Engineer: Let's start with the target and the nanobody we begin from. The target is the protein component of ribonuclease P from Buchnera aphidicola, possibly one domain of it.
Target sequence: MNKICLFFFTEEFRLSKAVHFNFVFTKPFRVKISEIILLGRYNSLKNSRIGISISKKNIKYAHERNRLKRVIRETFRVSKCRMIGIDFIIIVTKNAVKINSSIFREKLNRLWLNVFKKKIFYQ
Starting nanobody sequence: QVQLVESGGGLVQAGGSLRLSCAASGRTSSIVLMGWFRQAPGKEREFVAAILWSGGNTYYADSVKGRFTISRDNAKNTVYLQMNSLKPEDTAVYYCAAIDVDDDDDSVYDGDTYWGQGTQVTVSS

Predicted complex (target, then binder):
């Protein structure tokens, strides 16, 4: 009945983890900020997909890794980047543990906007 | 500039093992991701395995998961691919690849991927 709820199902984004690396690795666009390295590449789908990499060696506690993943997923889900057909790999650096969720969210919202603006203007 | 040189390819019987090496040189401090791809005759180059430079997380194509292991030696700027339980379908030229990210200007940019020249792996039945 209501197809919109299935559209935002987050497991779909994780299902393409190996496919993300296959496509994105070969020739990604990229951006780095202190807390995040973002790699991206156009896929052949309507929707974007996201793979998040957080190393236990860089971020020791599982609750911190889960907190950071949640903020990344939430900001992506509401961003314009979710529907521009890009596979993203998000690599979280150790610097992400140094900032709270509010600041991390603000940086992510800005990052998603900058990516959207750049990829809309480049054809 | 990063240069990549693969080694360790050869001829091996099905069920055997090989270990590939990829030595990176030049401006290696900016490398964030390295990996292996392969290309069989008449086919497109396909992803095999990747390793993140920081933290060491690894990723594999489904066709090699459980048989191949990617690893690295940061002191030598070298990535390895241990290939076990080899099958004739693994026959290909194997290429090392690297992605760098320039420091800290937060600009979105399209960079090139660095590629090695490849090493032949032939698995006979």
């Amino acid at each position: 009945m209501n197809k919109i709820c299935l559209f935002f199902f987050t497991e779909e984004f994780r299902l393409s983890k190996a496919v993300h690396f296959n496509f994105v690795f070969t020739k990604p666009f990229r951006v780095k900020i202190s807390e995040i390295i973002l790699l991206g590449r156009y896929n052949s789908l309507k929707n974007s997909r996201i793979g998040i990499s957080i190393s236990k060696k860089n971020i020791k506690y599982a609750h911190e890794r889960n907190r950071l993943k949640r903020v990344i997923r939430e900001t992506f889900r509401v961003s314009k980047c979710r529907m521009i057909g890009i596979d993203f790999i998000i690599i979280v650096t150790k610097n992400a543990v140094k900032i709270n969720s509010s600041i991390f969210r603000e940086k992510l919202n800005r990052l998603w906007l900058n990516v959207f603006k750049k990829k809309i203007f480049y054809q | 500039q990063v240069q990549l040189v693969e080694s360790g390819g050869g001829l091996v019987q099905a069920g055997g093992s090989l270990r590939l090496s990829c030595a990176a040189s030049g401006r290696t401090s900016s490398i964030v991701l390295m990996g292996w791809f392969r290309q069989a005759p008449g086919k497109e180059r396909e992803f095999v395995a990747a390793i993140l430079w920081s933290g060491g997380n690894t990723y594999y194509a489904d066709s090699v998961k459980g048989r191949f292991t990617i690893s690295r030696d940061n002191a030598k700027n070298t990535v390895y691919l241990q290939m076990n339980s080899l099958k004739p379908e693994d026959t290909a030229v194997y290429y090392c690849a690297a992605i760098d990210v320039d420091d800290d200007d937060d600009s979105v940019y399209d960079g090139d991927t660095y590629w090695g020249q490849g090493t032949q792996v032939t698995v006979s039945s």
How does this design sit, and what kind of evidence are we using?

Analyst: The evidence is computed, not measured: a structure prediction model supplies the complexes, and its scoring of the interface supplies every binding effect. Whether any of these designs really binds is unknown. Residues are numbered sequentially along each chain.

In the predicted pose, CDR3 does most of the work. Binder Tyr109 pairs backbone to backbone with target Arg30, and binder Asp100 forms a salt bridge with the same arginine. Binder Val108 rests against target Phe29, Val31, Val115 and Lys118, while Asp110 forms a salt bridge with target Lys119. Binder Leu33, Phe37, Ala97 and Ile99 gather around target Phe25. CDR2 covers another edge, with Leu52 against target Ile91, and Asn57 and Tyr59 hydrogen-bonding to target Ser53. So the binder faces a mix of greasy patches and positive charges.

Engineer: Round one is Asp100→Pro in CDR3, where the aspartate meets target Arg30. Could you give me your best estimate of whether it strengthens, weakens or preserves binding?

Analyst: Preserves it, by this estimate, so the parent stays as it was. Proline cannot carry the aspartate's charge, and the salt bridge with target Arg30 goes. The hydrogen bond from residue 100's backbone to Arg30 remains, and binder Val101 gains contact with target Ile37. Those may offset the lost charge pair.

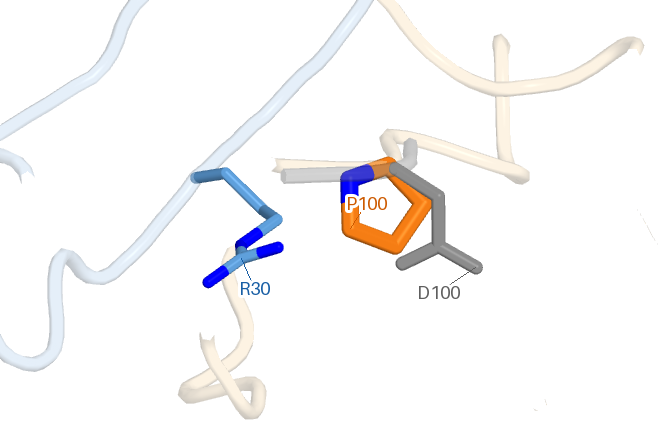
Close-up of Asp100→Pro with target Arg30; the old side chain is gray, the new one orange and the target's residues blue. Here and below, any dashes link polar atoms that lie close in one sampled model; the description keeps to bonds found in a majority of the models.

Engineer: Round two pairs two CDR3 substitutions, Asp110→Tyr and Asp112→Asn. Asp110 holds target Lys119; Asp112 only grazes target Lys27 and Arg30. What happens to binding if we go with both?

Analyst: Predicted binding gets weaker, and the parent is kept. Tyr110 settles against target Phe29 and Tyr122 but gives up the salt bridge with Lys119. Asn112 has marginal contact with Arg30 alone. The likely reason is lost negative charge beside a basic surface, though the pair doesn't show which substitution costs more.

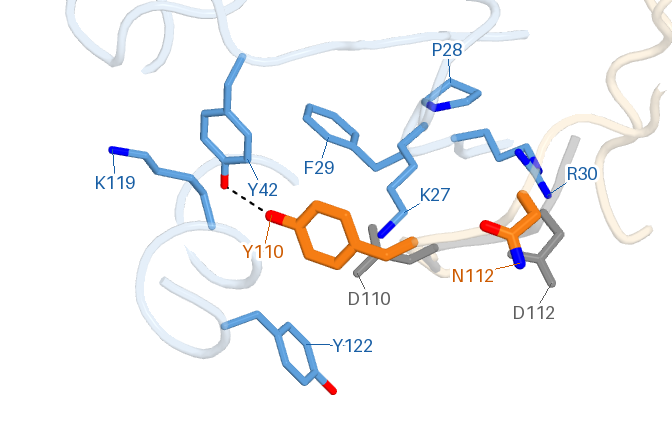
Close-up of Asp110→Tyr and Asp112→Asn, with target Lys27, Phe29, Arg30, Lys119 and Tyr122 among the residues drawn.

Engineer: Round three moves to CDR2 with Asn57→Gly. The asparagine hydrogen-bonds to target Ser53 and lies against target Ser55. How would this change the binder's engagement with the target?

Analyst: It weakens engagement, according to the prediction, and the parent is unchanged. Glycine has no side chain to replace the asparagine's, so the bond to Ser53 disappears and only slight contact with Ser55 is left. A new hydrogen bond from Asp112's backbone to target Arg30 apparently doesn't make up for it.

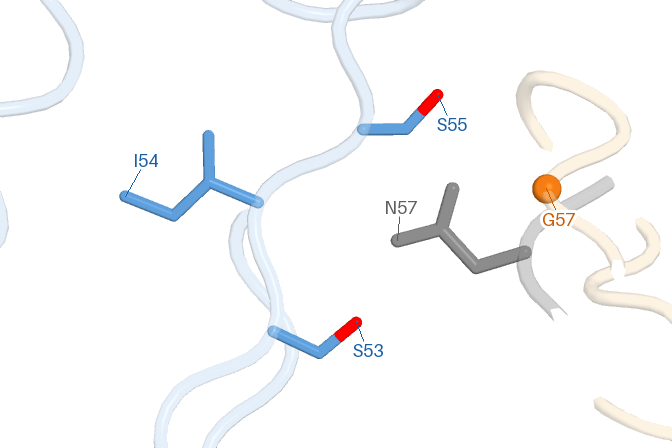
Close-up of Asn57→Gly with target Ser53, Ile54 and Ser55.

Engineer: Round four is Asp102→Lys, a charge reversal in CDR3 at a residue just within reach of target Lys32. Your best estimate: does it strengthen, weaken or preserve binding?

Analyst: Preserves it, by this estimate; the parent carries on. Putting a lysine near a lysine sounds unfavorable, but residue 102 has only a marginal contact with Lys32 before and after. Side chains this peripheral probably have little influence. Asp112's backbone also picks up a hydrogen bond to target Arg30.

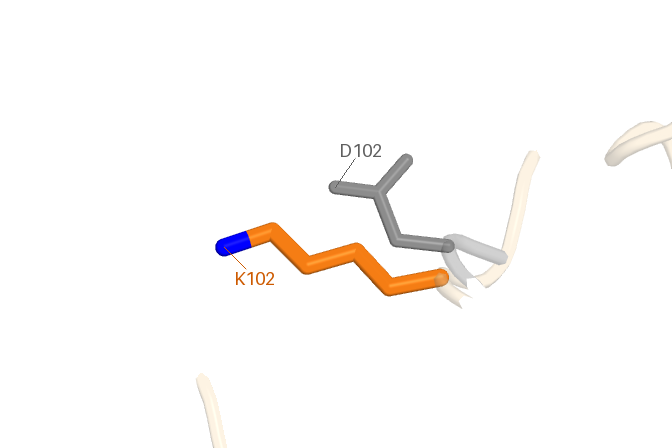
Close-up of Asp102→Lys; no target residue is close enough to be drawn.

Engineer: Round five tries the same position with a small, neutral side chain, Asp102→Ser. What happens to binding if we go with that?

Analyst: Nothing really; it's predicted to be roughly unchanged, and the parent stays. Serine brushes target Lys32 as lightly as the aspartate does. Negative, positive or neutral, the side chain at 102 seems to matter little, which fits its place at the margin.

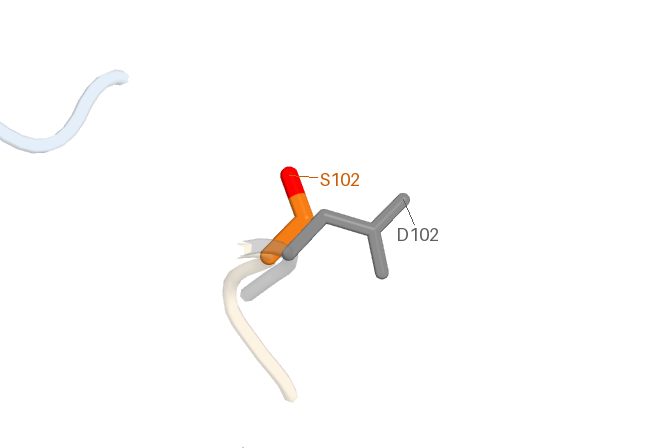
Close-up of Asp102→Ser; no target residue is close enough to be drawn.

Engineer: Round six is Val32→Ile in CDR1. The valine sits against target Ile37. How would the extra carbon change the binder's engagement?

Analyst: It leaves predicted engagement about the same, so the parent isn't replaced. Isoleucine keeps Ile37 and reaches target Leu39 as well, and Asp106's backbone gains a hydrogen bond to target Asn114. These contacts look favorable, and they don't explain why there is no gain. Valine may already fill this spot well enough.

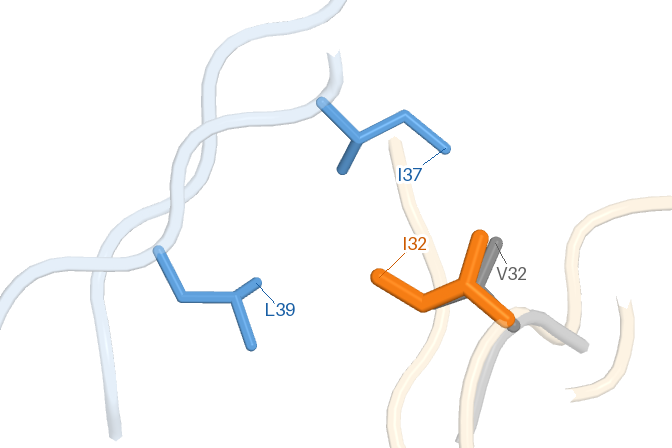
Close-up of Val32→Ile with target Ile37 and Leu39.

Engineer: Round seven combines Leu52→Ile in CDR2, against target Ile91, with Val108→Tyr in CDR3, among target Phe29, Val31, Val115 and Lys118. Could you estimate whether the pair strengthens, weakens or preserves binding?

Analyst: Strengthens, by this estimate, and both substitutions carry forward into a new parent. Ile52 keeps the contact with Ile91. Tyr108 covers Phe29, Val31, Lys118 and Lys119, giving up Val115. Nearby, Asp103's backbone bonds to target Lys32, while Asp105 forms a salt bridge with Lys32 and touches target Ile33. Asp110's salt bridge with Lys119 is lost. The larger aromatic surface at 108 is a plausible source of the gain, but the two substitutions aren't separated.

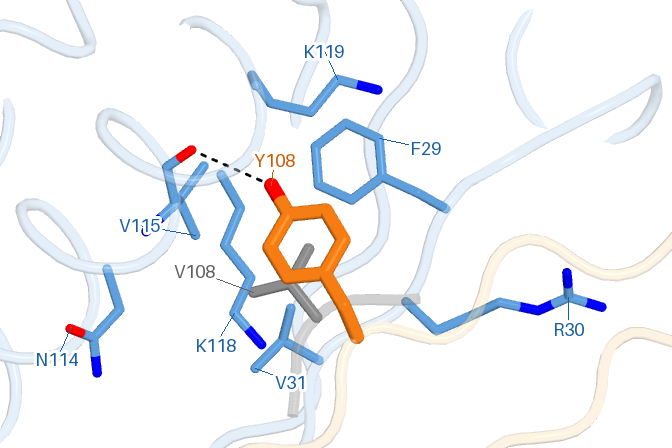
Close-up of Val108→Tyr with target Phe29, Val31, Val115, Lys118 and Lys119 among the residues drawn.

Engineer: Round eight, on this new parent, is Tyr109→Ile. The tyrosine pairs with target Arg30 through its backbone and lays its side chain against it. What happens to binding?

Analyst: It gets much weaker in the prediction, and the parent is retained. The backbone pairing with Arg30 survives, but the side-chain contact doesn't. Asp105 also loses its salt bridge with target Lys32 and its contact with Ile33, while Asp103 swaps its backbone bond to Lys32 for a salt bridge. The likeliest reading is that the cost lies in these lost contacts together, though they may not account for all of it.

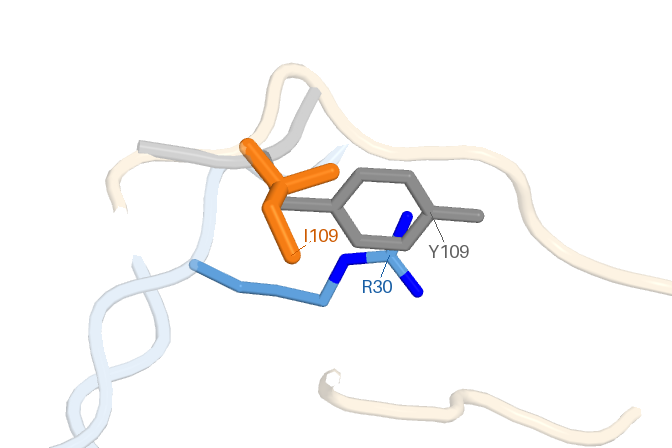
Close-up of Tyr109→Ile with target Arg30.

Engineer: Round nine pairs Gly55→Ile in CDR2 with Ile99→Lys in CDR3. Gly55 skims target Ser55, Lys57 and Asn58; Ile99 nestles against target Phe25, Pro28 and Arg30. How would they change the binder's engagement?

Analyst: They weaken predicted engagement severely, and the parent stands. The model no longer places the binder reliably, so there are no new contacts to interpret. One inference is that a charged lysine suits neither greasy Phe25 nor positive Arg30, but Gly55→Ile could share the blame.

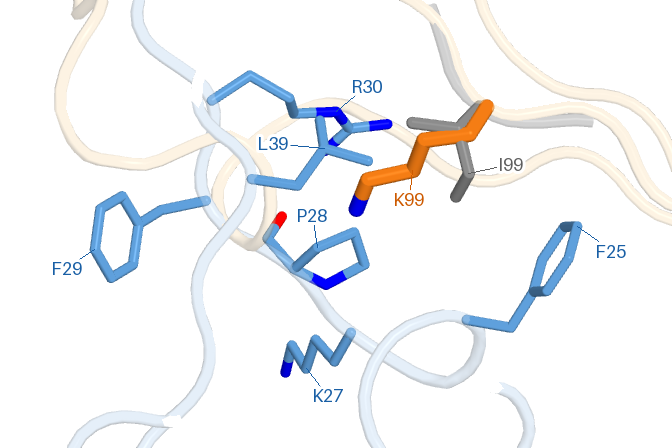
Close-up of Ile99→Lys, with the variant laid onto the earlier design's pose and target Phe25, Pro28, Arg30 and Leu39 among the residues drawn.

Engineer: Round ten revisits both positions with Gly55→Ser and Ile99→Tyr. Does your best estimate have this pair strengthening, weakening or preserving binding?

Analyst: Weakens, by this estimate, and by a large margin; the parent is kept. Again the predicted placement can't be trusted, so contacts can't explain the fall. Tyrosine is much bulkier than isoleucine and may not fit beside Phe25 and Pro28, but Gly55 changes here too, so the cause remains open.

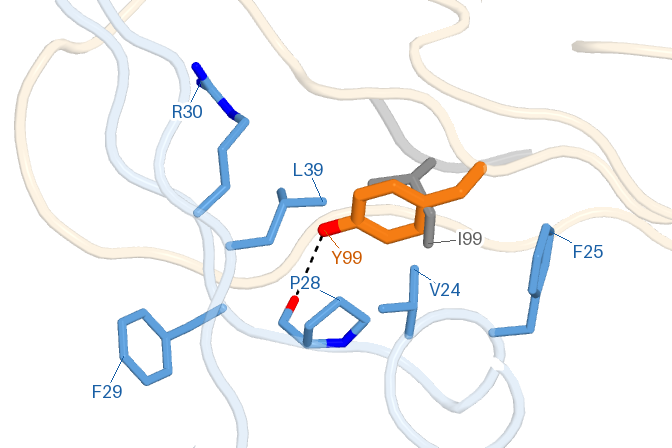
Close-up of Ile99→Tyr with target Phe25, Pro28, Arg30 and Leu39 among the residues drawn.

Engineer: Round eleven is Asp106→Tyr in CDR3. In the parent this aspartate pairs backbone to backbone with target Lys32, and its side chain has no listed role. What happens to binding if we go with it?

Analyst: It improves, according to the prediction, and Tyr106 joins the parent. The backbone pairing with Lys32 is intact, and the new ring lies against target Ile33, Arg110 and Leu111. Asp105 loses a hydrogen bond to the backbone of target Ser34. The gain probably comes from a large aromatic side chain covering a surface that the aspartate leaves bare.

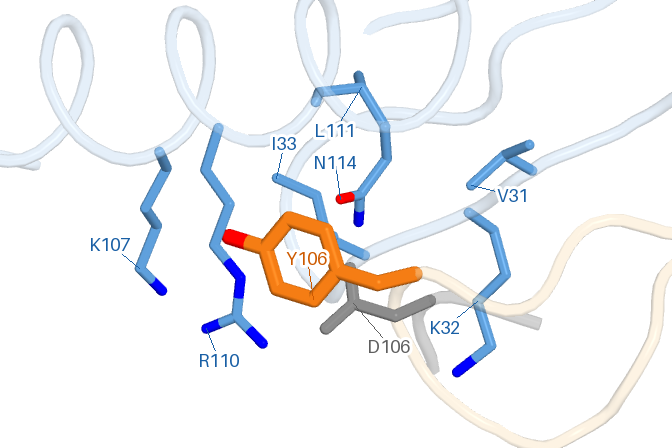
Close-up of Asp106→Tyr with target Ile33, Lys107, Arg110, Leu111 and Asn114 among the residues drawn.

Engineer: Round twelve returns to 108 with Tyr108→Asp. The tyrosine now touches target Phe29, Val31, Lys118 and Lys119, and hydrogen-bonds to Lys119. How would an acid here change the binder's engagement?

Analyst: It weakens engagement, as modelled, so the parent keeps Tyr108. Aspartate does form a salt bridge with Lys119 and stays near Lys118, but it abandons Phe29 and Val31. The inference is that one charge pair doesn't repay the lost aromatic surface.

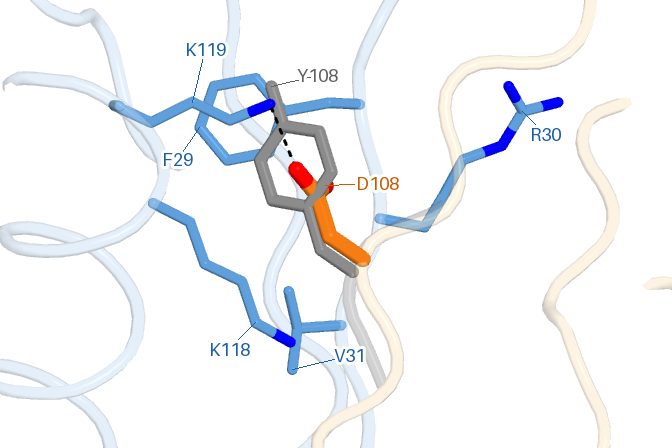
Close-up of Tyr108→Asp with target Phe29, Val31, Lys118 and Lys119 among the residues drawn.

Engineer: Round thirteen changes both tyrosines: Tyr106→Val and Tyr108→Phe. Can you estimate whether that strengthens, weakens or preserves binding?

Analyst: Weakens, by this estimate, and heavily; neither is adopted. Val106 loses the backbone pairing with target Lys32 and the contacts with Ile33, Arg110 and Leu111, touching only Val31. Phe108 still covers Phe29, Val115, Lys118 and Lys119, but without a hydroxyl it has no hydrogen bond to Lys119. Asp105's contacts with Lys32 and Ile33 go as well. Valine's smaller surface probably hurts, though the pair doesn't isolate it.

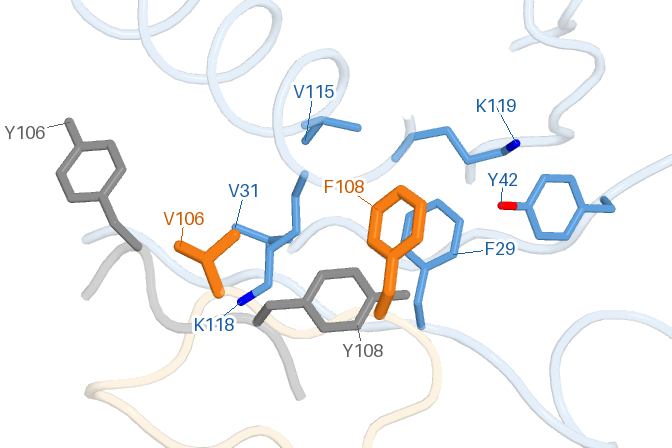
Close-up of Tyr108→Phe and Tyr106→Val, with the old binder laid onto the new pose and target Phe29, Val31, Val115, Lys118 and Lys119 among the residues drawn.

Engineer: Round fourteen is Leu33→Tyr in CDR1, where leucine rests against target Phe25. What happens to binding if we go with it?

Analyst: Nothing really; the predicted level is about the same, and the parent remains. Tyr33 keeps Phe25 and adds a side-chain hydrogen bond to that residue's backbone. Meanwhile framework residues Phe37 and Phe47 trade contacts around target Ala18, Asn22, Phe25 and Thr26. The gains and losses may roughly cancel.

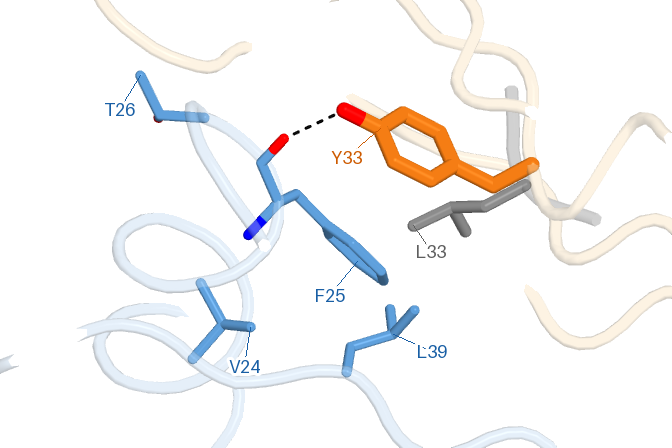
Close-up of Leu33→Tyr with target Val24, Phe25, Thr26 and Leu39.

Engineer: Round fifteen puts a positive charge at 108, Tyr108→Arg. How would that change the binder's engagement with the target?

Analyst: It weakens predicted engagement, and the parent keeps its tyrosine. Arg108 stays against target Phe29 and Lys118 but loses Val31 and both contacts with Lys119. The bonds from Asp103 and Asp105 to Lys32 vanish too. Positive charge beside two lysines is a likely reason.

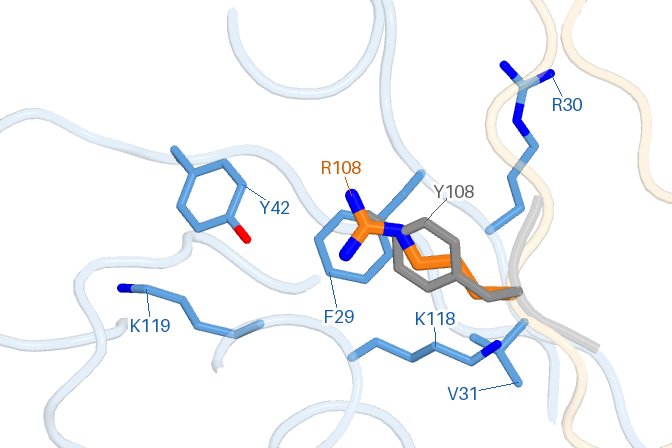
Close-up of Tyr108→Arg with target Phe29, Val31, Lys118 and Lys119 among the residues drawn.

Engineer: Round sixteen trims a side chain, Ile99→Val, with Gly55 left alone. Best estimate: strengthens, weakens or preserves binding?

Analyst: Preserves it, by this estimate; the parent is unaltered. Valine stays greasy and compact, holds on to target Phe25, Pro28 and Arg30, and also meets Leu39. That similarity in size and character probably explains the tolerance.

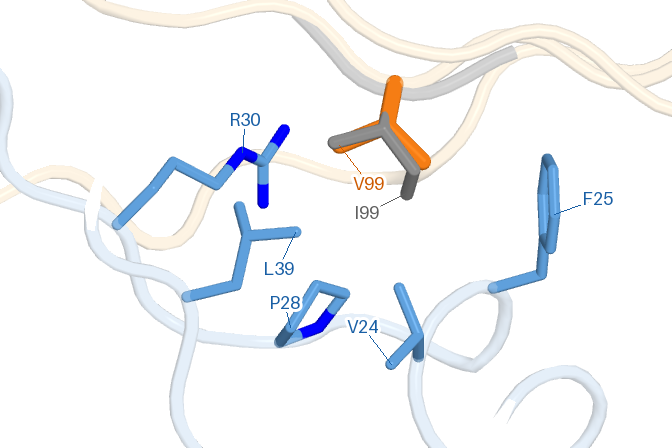
Close-up of Ile99→Val with target Phe25, Pro28, Arg30 and Leu39 among the residues drawn.

Engineer: Round seventeen joins Tyr106→Leu with Tyr109→Arg. What happens to binding if we make both?

Analyst: It gets far weaker in the prediction, and the parent stays put. Leu106 loses the pairing with target Lys32 and the contacts with Ile33, Arg110 and Leu111, merely skimming Asn114. Arg109 loses the pairing with target Arg30 and keeps a trace of contact. Like charges at 109 probably repel, but the two effects can't be divided.

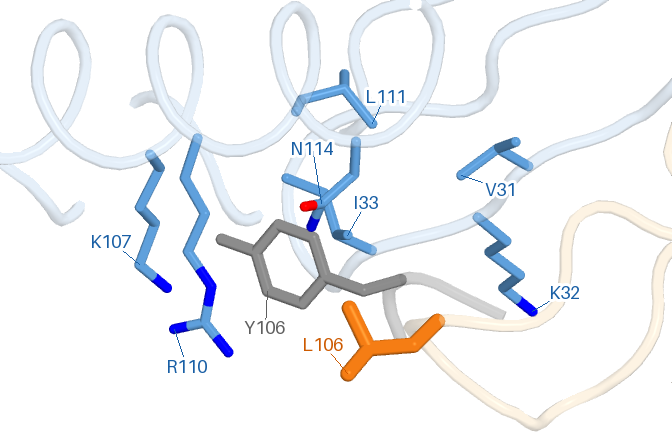
Close-up of Tyr106→Leu with target Ile33, Lys107, Arg110, Leu111 and Asn114 among the residues drawn.

Engineer: Round eighteen is Tyr109→Ile again, now on a parent that has Tyr106. How would it change the binder's engagement this time?

Analyst: It strengthens engagement, by prediction, and Ile109 enters the parent. This time isoleucine keeps both the backbone pairing and the side-chain contact with target Arg30. Tyr106 adds target Asn114, and Tyr108 hydrogen-bonds to Asn114 and to the backbone of Val115. Tyr106 may hold the loop in a way that suits isoleucine, but that is an inference from comparing two parents.

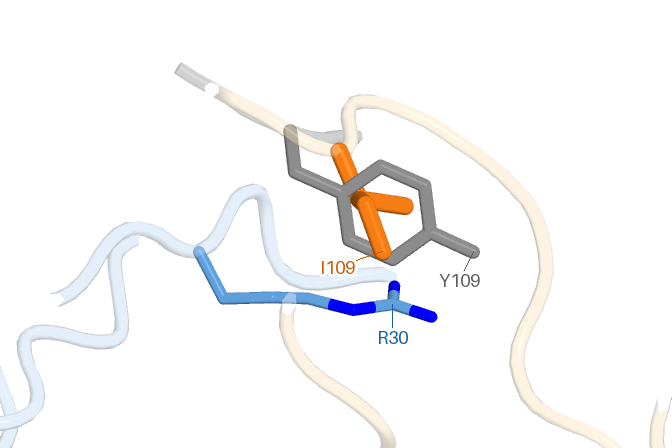
Close-up of Tyr109→Ile with target Arg30.

Engineer: Which design is the overall best, then?

Analyst: The one from round eighteen, carrying Leu52→Ile, Asp106→Tyr, Val108→Tyr and Tyr109→Ile. It is predicted to bind far better than the starting design, with a confidently modelled interface.
Final nanobody sequence: QVQLVESGGGLVQAGGSLRLSCAASGRTSSIVLMGWFRQAPGKEREFVAAIIWSGGNTYYADSVKGRFTISRDNAKNTVYLQMNSLKPEDTAVYYCAAIDVDDDDYSYIDGDTYWGQGTQVTVSS

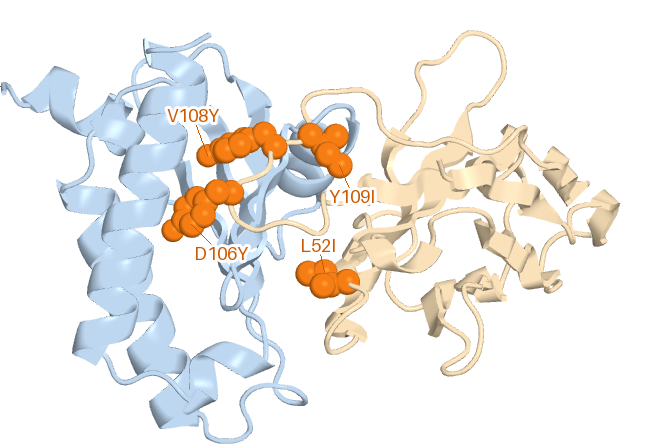
The whole final complex, with the target in pale blue, the binder in pale orange and the side chains that differ from the start as orange spheres.

Engineer: What does this target want from a binder?

Analyst: The predictions favor a CDR3 that pairs with the strand around target Arg30 and Lys32 while spreading aromatic surface over the neighboring helix. At 106, they favor tyrosine against Ile33, Arg110 and Leu111; valine and leucine both fare badly, though each arrives with a second change. At 108, they favor tyrosine, which combines greasy contact with hydrogen bonding. Aspartate and arginine there are each predicted to be worse, while phenylalanine is tested only alongside Val106.

At 109, context decides: isoleucine is predicted to hurt beside Asp106 and help beside Tyr106. Arginine is best avoided, with the caution that it is tried only with Leu106.

Around Phe25, position 99 favors a compact, greasy side chain, isoleucine or valine. Lysine and tyrosine coincide with collapse, but always with a change at Gly55, so leaving that glycine alone is prudent rather than proven. In CDR2, Asn57 is worth keeping for its bond to Ser53. Ile52 suits Ile91, though its own share of the gain is unknown.

Acids can help near the target's lysines, but not everywhere. Asp110 is worth keeping, with some doubt, since its loss is tested only together with Asp112. Asp100 can become proline and Asp102 can become lysine or serine at little predicted cost. Positions 32 and 33 also tolerate the larger side chains tried. The broad lesson is to spend changes where a side chain can cover exposed target surface without breaking the backbone pairing, and to retest a substitution when its neighbors change.